Mutating a nanobody against a Bradyrhizobium protease domain

The target is a ubiquitin-like protease family profile domain-containing protein from Bradyrhizobium.

Target sequence: MNYEIGGERYTAVLGPKGPNDVHLIHHPRAADEAAPAPATSSHDRSGRALGATEWLGDEHIQRDYELLTQQLQVNHPNLAAGTRFVDPLIAFQLSWGAERDALSALQRIIYDRDDNDVAHFLFLPVNDAGATDPNGTHWSLLLIDRRPERQPVAYHYDSVQGHNDGPAERLAARLGVTFLQRAGMAPQQNGYDCGVFVVDGTRELVRRLAQGERPQDEPLHLDNLVANRQALRDRLRG

Starting nanobody, numbered sequentially along its chain: QVQLVESGGGLVQVGGSLRLSCVVSGSISSRYVLGWYRQAPGKRREMVADIFSNGYAIYAGSVKGRFTISRDNAKKTSYLQMNNVKPEDTGVYYCRLNSRGSYWGQGTQVTVSS

Computed backbone of the complex, before any changes:
């Protein structure tokens, strides 16, 4: 699976020891690659068609997070500068990779190009895949509120309540966040829309942040979220 | 090659009960979602129920409280208990397995007679 972190390209591969042996192959940008446009348009549109009842793969979430990043940079640049939509494979590496590699990946997420820690909000897809079962069956969403002058707090949104509590706790712990709360999320109405709840949940939380809402003593609950698979399908086409 | 074989379809009177079974054969991962979908004449195929490996089940609103999905992971089998059936439950019922891909059975006919 190919992805970008901080403008750099990587391929994630599993080593011989299973999901705890995740290796990132760095693909440096070279001037002799005649197509710099593929670096920003990034490959893979042909692999992003989404069926009416298909589970979202990491590539669908990654592509929609790329689209959301671009939209936020145009419409709300100050919020965009402080917000990160983390690639699902990087979130998996943060959860299960070696600690040194996970720390390196985290530092690339939270620092800007001038090495300032400016990431106030991290959105991370959570998958129930792990060391003993690399084939996950469920997506949920972790929002980490890292605003300065506050203790960091993680909020976990799951359209199958409780299902990903373990994976979410692990990811938060790997990121050094000691406060983890469940947040409300509307339950999914079928066995295949969990990834749609992740991307639409992210978009709704961003909309509320853009309107000035912030989590305080209560999370920003998503109990009334309406997941819209067709809107996602339309975005992924074009 | 993964195969799904449904059984238990047939004719049932309004208000009656019927139990569908789906047996999964072939090589598959340890985690997968099993489901039942149905297609009435002239309509789209719709989800009836899905069940995760840990037993968590999700139902379409039109069958909630009347139908129960269950699974036996050791036998790689899913069951759909259909109680208090209505004429609108008539259709072809398909077993579905979701993992990295989606696999379908060939379907079993359920006909609810008045």
């Amino acid at each position: 699976m190919n992805y970008e972190i901080g403008g750099e390209r990587y391929t994630a591969v599993l080593g011989p020891k299973g999901p705890n042996d995740v290796h990132l192959i760095h693909h440096p940008r070279a001037a002799d690659e005649a197509a710099p446009a593929p670096a920003t348009s990034s490959h893979d549109r042909s692999g992003r068609a989404l069926g009416a009842t298909e589970w979202l793969g990491d590539e669908h979430i990654q592509r929609d997070y790329e689209l959301l990043t671009q939209q936020l940079q145009v419409n709300h640049p100050n919020l965009a500068a402080g917000t990160r939509f983390v690639d699902p494979l990087i979130a998996f590496q943060l959860s299960w990779g070696a600690e040194r590699d996970a720390l390196s990946a985290l530092q690339r997420i939270i620092y800007d190009r001038d090495d300032n820690d400016v990431a106030h909000f991290l959105f991370l897809p959570v998958n129930d895949a792990g060391a003993t079962d690399p084939n996950g069956t469920h997506w949920s969403l972790l929002l980490i509120d890292r605003r300065p002058e506050r203790q960091p707090v993680a909020y976990h949104y799951d359209s199958v309540q409780g299902h990903n509590d373990g994976p979410a706790e692990r990811l938060a712990a790997r990121l050094g966040v000691t406060f983890l709360q469940r947040a409300g999320m509307a339950p999914q109405q079928n066995g295949y829309d969990c990834g749609v709840f992740v991307v639409d949940g992210t978009r709704e939380l961003v909309r509320r942040l853009a309107q000035g809402e912030r989590p305080q003593d209560e999370p920003l609950h998503l109990d009334n979220l309406v997941a819209n698979r067709q809107a996602l399908r339309d975005r992924l086409r074009g | 090659q993964v195969q799904l074989v449904e059984s238990g379809g047939g004719l049932v009177q309004v208000g009656g009960s019927l139990r569908l079974s789906c047996v999964v054969s072939g090589s598959i991962s340890s985690r997968y979602v099993l489901g039942w979908y149905r297609q009435a004449p002239g309509k789209r195929r719709e989800m009836v129920a899905d069940i995760f490996s840990n037993g968590y089940a999700i139902y379409a609103g039109s069958v909630k409280g009347r139908f129960t999905i269950s699974r036996d992971n050791a036998k790689k089998t899913s069951y759909l208990q259909m109680n208090n059936v209505k004429p609108e439950d008539t259709g072809v019922y398909y077993c579905r397995l979701n993992s990295r891909g989606s696999y379908w059975g060939q379907g079993t006919q359920v006909t609810v007679s008045s």

All structures and binding outcomes here are computed predictions, not measurements.

1. What does R31L+V33G, in CDR1, do to the starting design? Result: Predicted affinity decreases. Arg31 forms salt bridges with the target's Asp128 and Asp133 and a hydrogen bond to the Asp128 backbone, while uncharged leucine only rests against these residues. Glycine gives up Val33's contact with the target's Trp55, and the pose shifts. Either loss could be responsible. The starting design remains the current lead.

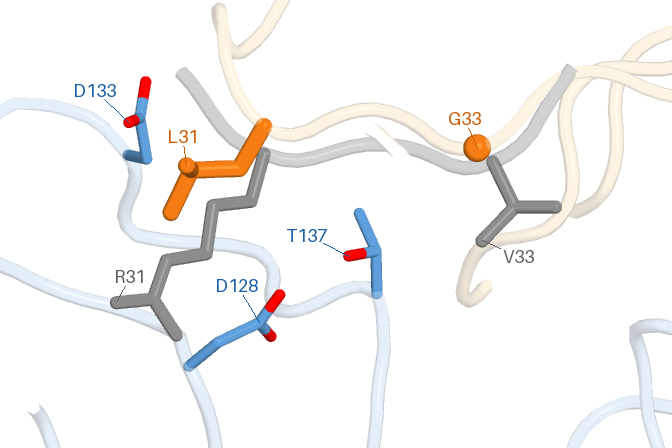
R31L+V33G near the target's Asp128, Asp133 and Thr137, with the old binder overlaid on the new pose, old side chains gray, new ones orange and target residues blue. Here and below, any dashes link polar atoms that lie close in one sampled model; only those that persist from model to model count as bonds in the text.

2. How does R31K+Y56H+I58F, spanning CDR1 and CDR2, fare? Result: It is predicted to stabilize the complex greatly. Lys31 keeps the salt bridge and hydrogen bond to the target's Asp128, and meets Asp133 through a backbone hydrogen bond instead of a salt bridge. His56 lies against the target's Val160, as tyrosine did. Phe58 covers the target's Gln188 to Asn190, like isoleucine, but its broad ring also reaches Val160 and Gly191. That wider coverage may help, though the pose shifts and no mutation is tested alone. This design becomes the current lead.

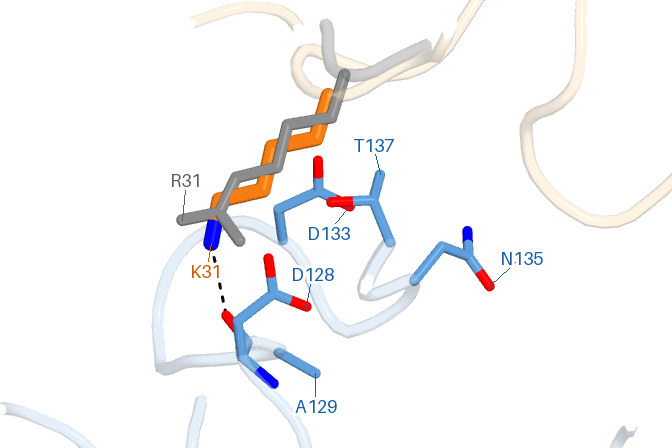
R31K beside the target's Asp128, Asp133 and Asn135.

3. What happens with R100M in CDR3? Result: Predicted affinity falls. Methionine still touches the target's Asn135 but cannot reproduce arginine's hydrogen bond to it. Losing that bond, or the positive charge, may account for the drop, and the current lead keeps Arg100.

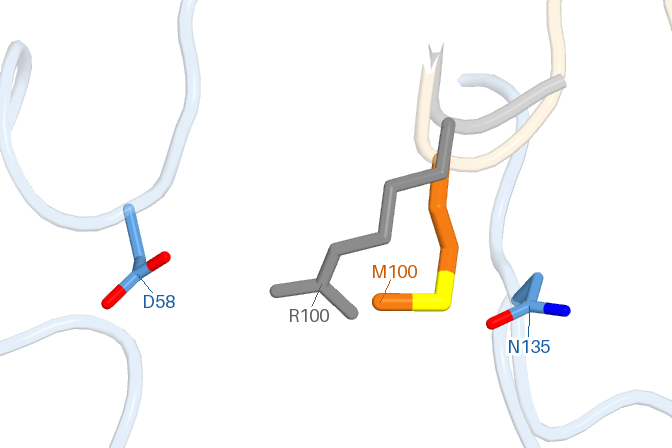
R100M with the target's Asp58 and Asn135.

4. What about S99T+R100I in the same loop? Result: The pair is predicted to destabilize the complex severely. Isoleucine likewise touches the target's Asn135 without a hydrogen bond, and Thr99, like serine, only grazes the target. Elsewhere, the binder's Lys31 loses its salt bridge to the target's Asp128, suggesting a disturbance beyond CDR3. Neither mutation is kept.

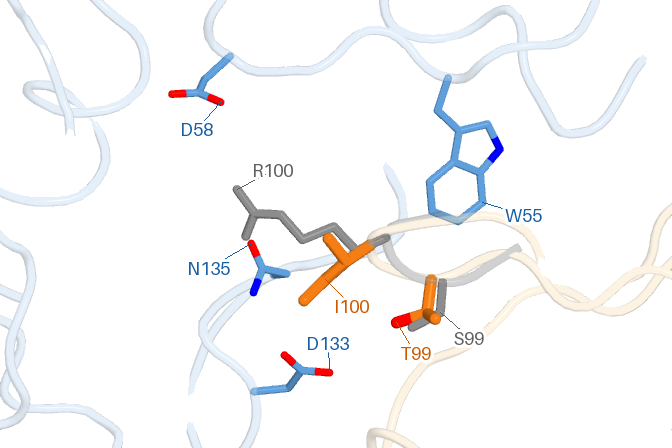
S99T+R100I near the target's Trp55, Asp58 and Asn135.

5. Where does K31R+H56L leave the current lead's predicted affinity? Result: It decreases sharply. Arg31 regains its salt bridge to the target's Asp133, and Leu56 still contacts the target's Val160, but the binder's Phe52 loses touch with the target's His138. These contacts do little to explain so large a drop, although they show that an added salt bridge is no guarantee of improvement. Lys31 and His56 stay.

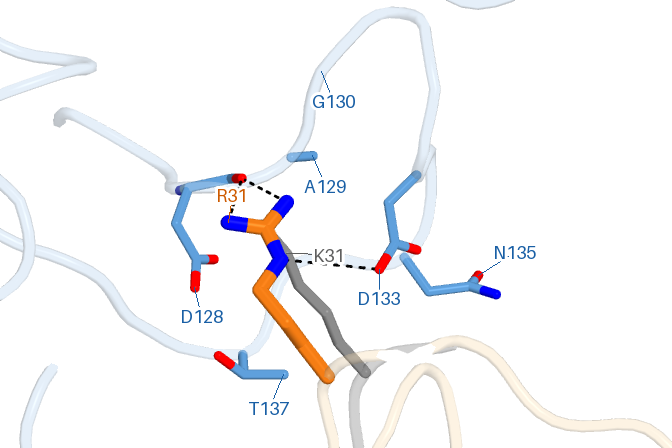
K31R beside the target's Asp128, Asp133 and Asn135.

6. What follows from V33L+R100G, in CDR1 and CDR3? Result: Predicted affinity is essentially unchanged. Leu33 stays against the target's Trp55 and trades Thr137 for Gly191, while Gly100 loses the hydrogen bond to the target's Asn135. Arg100 is therefore dispensable here, perhaps because leucine compensates or because glycine suits the loop better than a bulky nonpolar residue. The current lead stands.

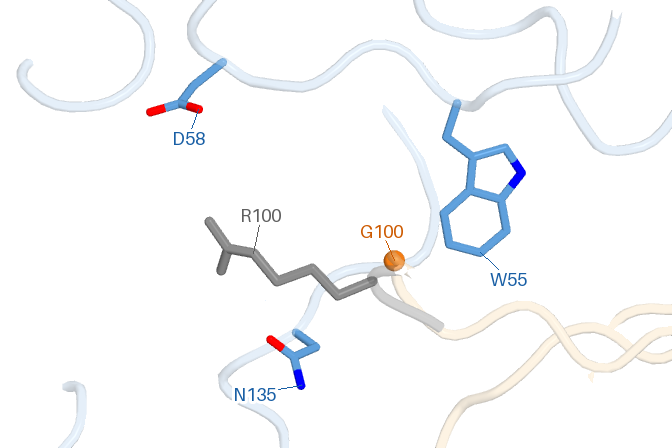
R100G with the target's Trp55, Asp58 and Asn135.

7. How does the complex respond to F58Y+R96L, in CDR2 and CDR3? Result: Predicted affinity drops steeply, and the binder can no longer be placed reliably. In the current lead, Arg96 hydrogen-bonds to the target's Thr53, including its backbone, which a leucine side chain cannot do. Tyrosine adds a hydroxyl to a ring already close against the target. Either could be disruptive, but the new contacts are unknown. Both mutations are dropped.

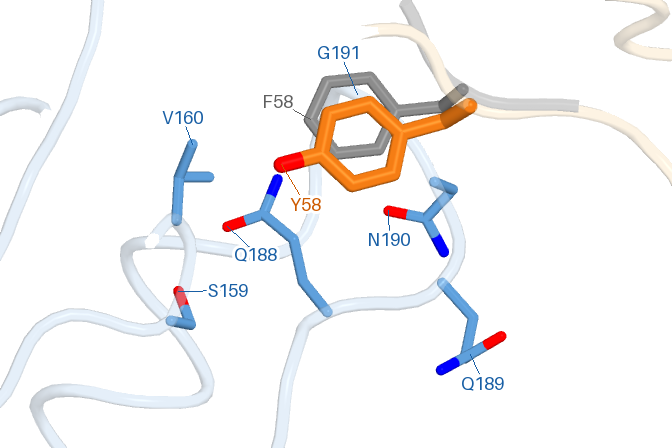
F58Y near the target's Val160 and Gln188 to Gly191.

8. Does N98L in CDR3 make a difference? Result: Predicted affinity holds about steady. Leucine lies against the target's Trp55 just as asparagine does, and the binder's Asn54 gains a hydrogen bond to the target's His163. A more hydrophobic partner for the tryptophan apparently offers little here, and Asn98 stays.

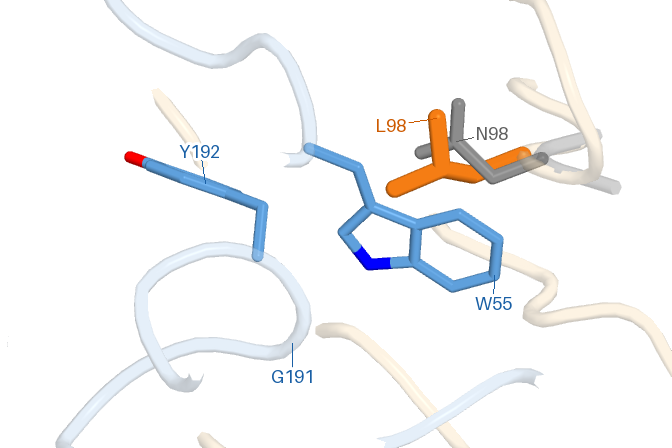
N98L with the target's Trp55, Gly191 and Tyr192.

9. What is the effect of F52L+S99K, in CDR2 and CDR3? Result: The pair is predicted to leave stability much as it was. Leu52 contacts the target's Val160 in place of the His138 and His163 that phenylalanine touches. Lys99 reaches the target's Asn135, while the binder's Val33 loses the target's Thr137. Gains and losses may cancel, and the current lead is retained.

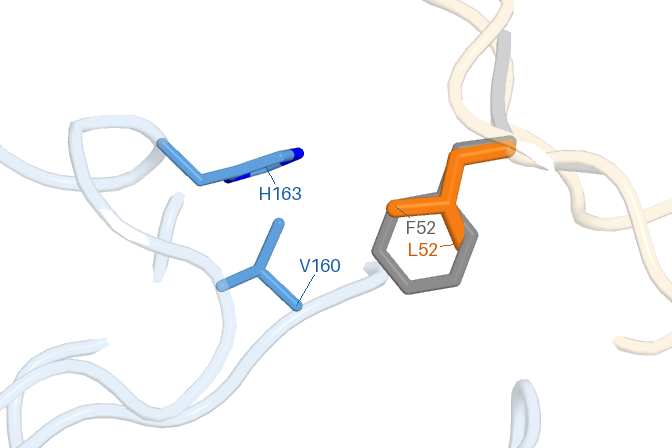
F52L near the target's Val160 and His163, with the old binder overlaid on the new pose.

10. How does V33L+N98A+S99D, across CDR1 and CDR3, turn out? Result: It is predicted to destabilize the complex. Leu33 again exchanges the target's Thr137 for Gly191, Ala98 still touches the target's Trp55, and Asp99 makes only glancing contact. The binder's Phe52 loses the target's His138, but that also happens in design 6 without penalty. The contacts give no clear cause, though a negative charge may suit this acidic surface poorly. None of these mutations is kept.

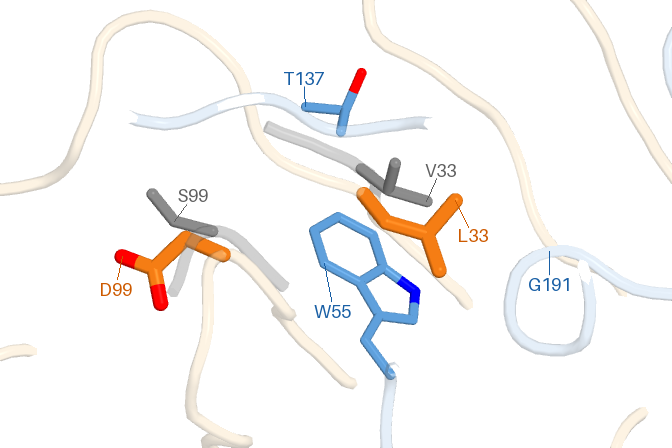
V33L and S99D near the target's Trp55, Thr137 and Gly191.

11. What does F52Y in CDR2 do? Result: Predicted affinity increases. Tyrosine preserves the ring's contacts with the target's His138 and His163, adds Val160, and forms hydrogen bonds to His138 and Gln188. With no other mutation present, the gain belongs to this one, probably because the hydroxyl finds polar partners without displacing the ring. This design becomes the current lead.

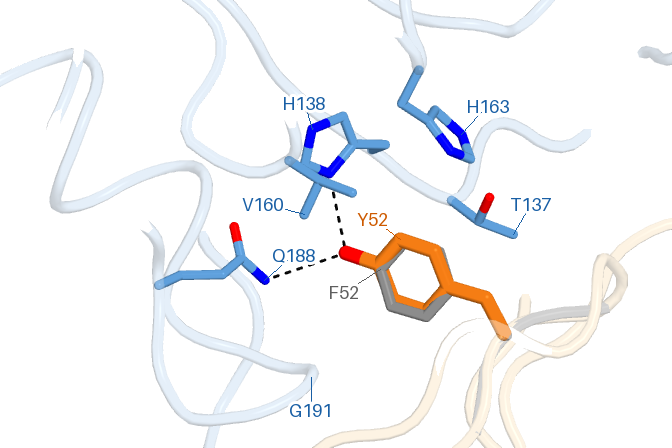
F52Y among the target's His138, Val160, His163 and Gln188, with the old binder overlaid on the new pose.

12. Does S29G in CDR1 matter? Result: There is no appreciable change in predicted affinity. Serine touches the target's Asn135, whereas glycine makes no lasting contact, so that interaction seems to contribute little. The current lead keeps Ser29.

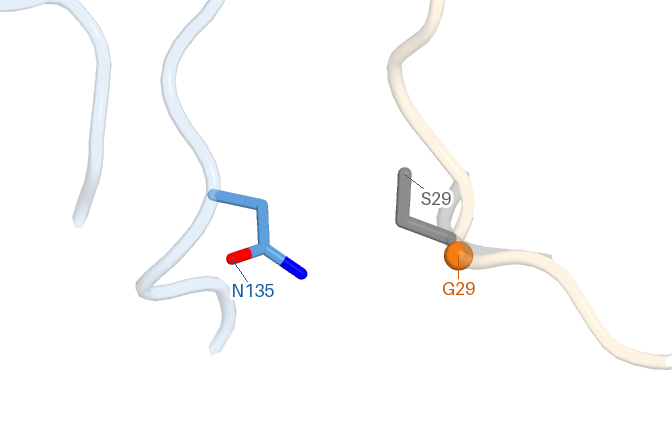
S29G near the target's Asn135.

13. What comes of F58Y+S99I, in CDR2 and CDR3? Result: The complex is predicted to be strongly destabilized. Tyr58 keeps the target's Gln188 to Asn190 but loses Val160 and Gly191, and Ile99 merely brushes the target's Trp55. The binder's Arg100 gains a salt bridge to the target's Asp58, while Lys31 loses its own to Asp128. Both Tyr58 designs fare poorly, hinting that the hydroxyl fits badly, though each carries another mutation. Phe58 and Ser99 stay.

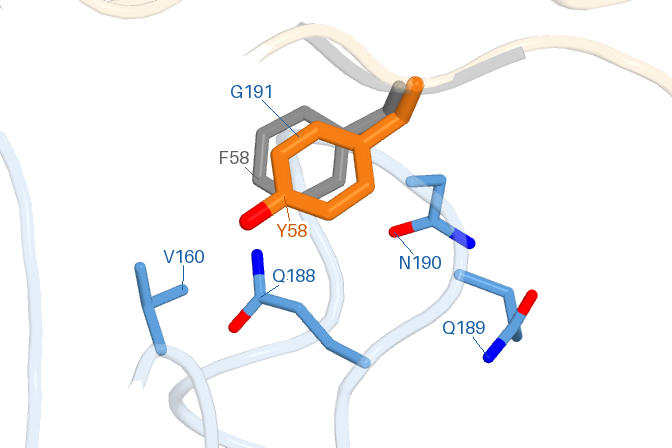
F58Y beside the target's Val160 and Gln188 to Gly191.

14. How does Y52H+R100F, also in CDR2 and CDR3, compare? Result: Predicted affinity decreases greatly, and the modelled binding position becomes uncertain. Histidine is shorter than tyrosine and may not reach the target's His138 and Gln188, while phenylalanine replaces the charged residue beside the target's Asn135 with a nonpolar ring. Without a dependable structure, these explanations remain guesses. The current lead stands.

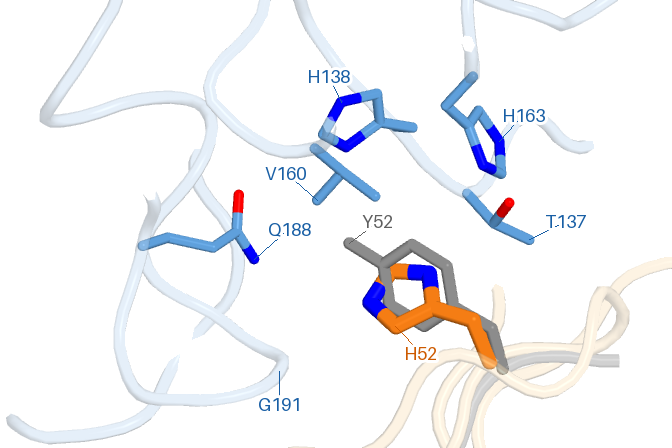
Y52H near the target's His138, His163 and Gln188.

15. What happens with S102T in CDR3? Result: Predicted affinity stays about level. Neither serine nor threonine makes persistent contact with the target, so the added methyl group probably has little to act on. Ser102 is retained.

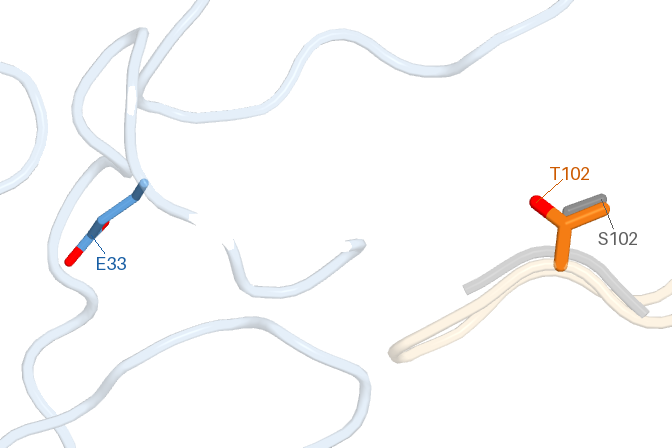
S102T with the target's Glu33.

16. What does V33I+S53L, in CDR1 and CDR2, bring? Result: The pair is predicted to stabilize the complex. Ile33 keeps the target's Thr137 but leaves Trp55, as does the binder's Asn98. The binder's position 53 has no stable contact before or after. Elsewhere, Tyr52 reaches the target's Gly191, and Arg100 forms salt bridges with the target's Asp58 and Glu59. The benefit may thus be indirect and cannot be assigned to either mutation. This design becomes the current lead.

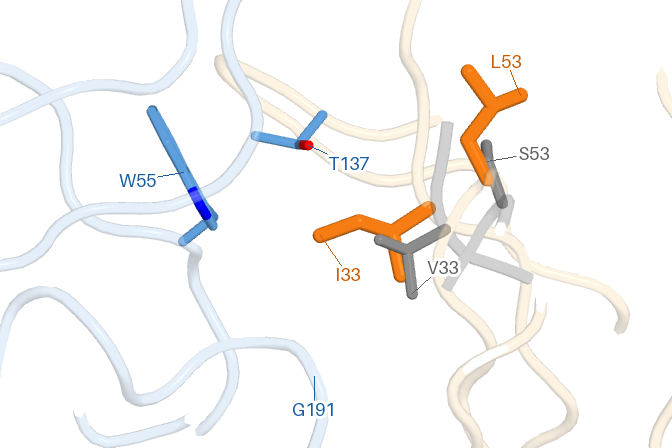
V33I+S53L near the target's Trp55, Thr137 and Gly191.

Design 16 is the best overall. It carries R31K+V33I+F52Y+S53L+Y56H+I58F and has a confidently modelled interface, with predicted affinity far above that of the starting design.

Final sequence: QVQLVESGGGLVQVGGSLRLSCVVSGSISSKYILGWYRQAPGKRREMVADIYLNGHAFYAGSVKGRFTISRDNAKKTSYLQMNNVKPEDTGVYYCRLNSRGSYWGQGTQVTVSS

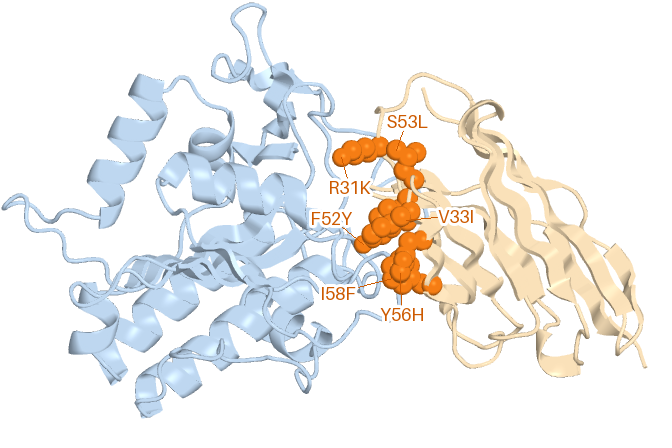
The whole final complex, with the target pale blue, the binder pale orange and side chains that differ from the start as orange spheres.

The predictions favor a binder that meets this target's acidic patches with positive side chains: Lys31 at the target's Asp128, and Arg100 at its Asp58 and Glu59. In CDR2 they favor Tyr52, whose ring and hydroxyl engage the target's His138, His163 and Gln188, and Phe58, which spreads across the target's Val160 and Gln188 to Gly191. His56 beside the target's Val160 and hydrophobic Ile33 against its Thr137 complete this surface, although among the retained mutations only F52Y is tested alone.

The best design also preserves polar contacts from the start: Ser30 to the target's Asp133, Asp50 to its Gly191 backbone and Arg96 to its Thr53. Framework residues Tyr37 and Met47 rest against the target's Tyr192. Binder positions 29, 98 and 102 tolerate the single mutations tried.

The predictions argue against bulky nonpolar residues at binder position 100, even though glycine is tolerated there alongside V33L. With less certainty, since they appear only in combinations, they also disfavor tyrosine at 58, histidine at 52, leucine at 31, 56 or 96, glycine at 33, and threonine, isoleucine or aspartate at 99.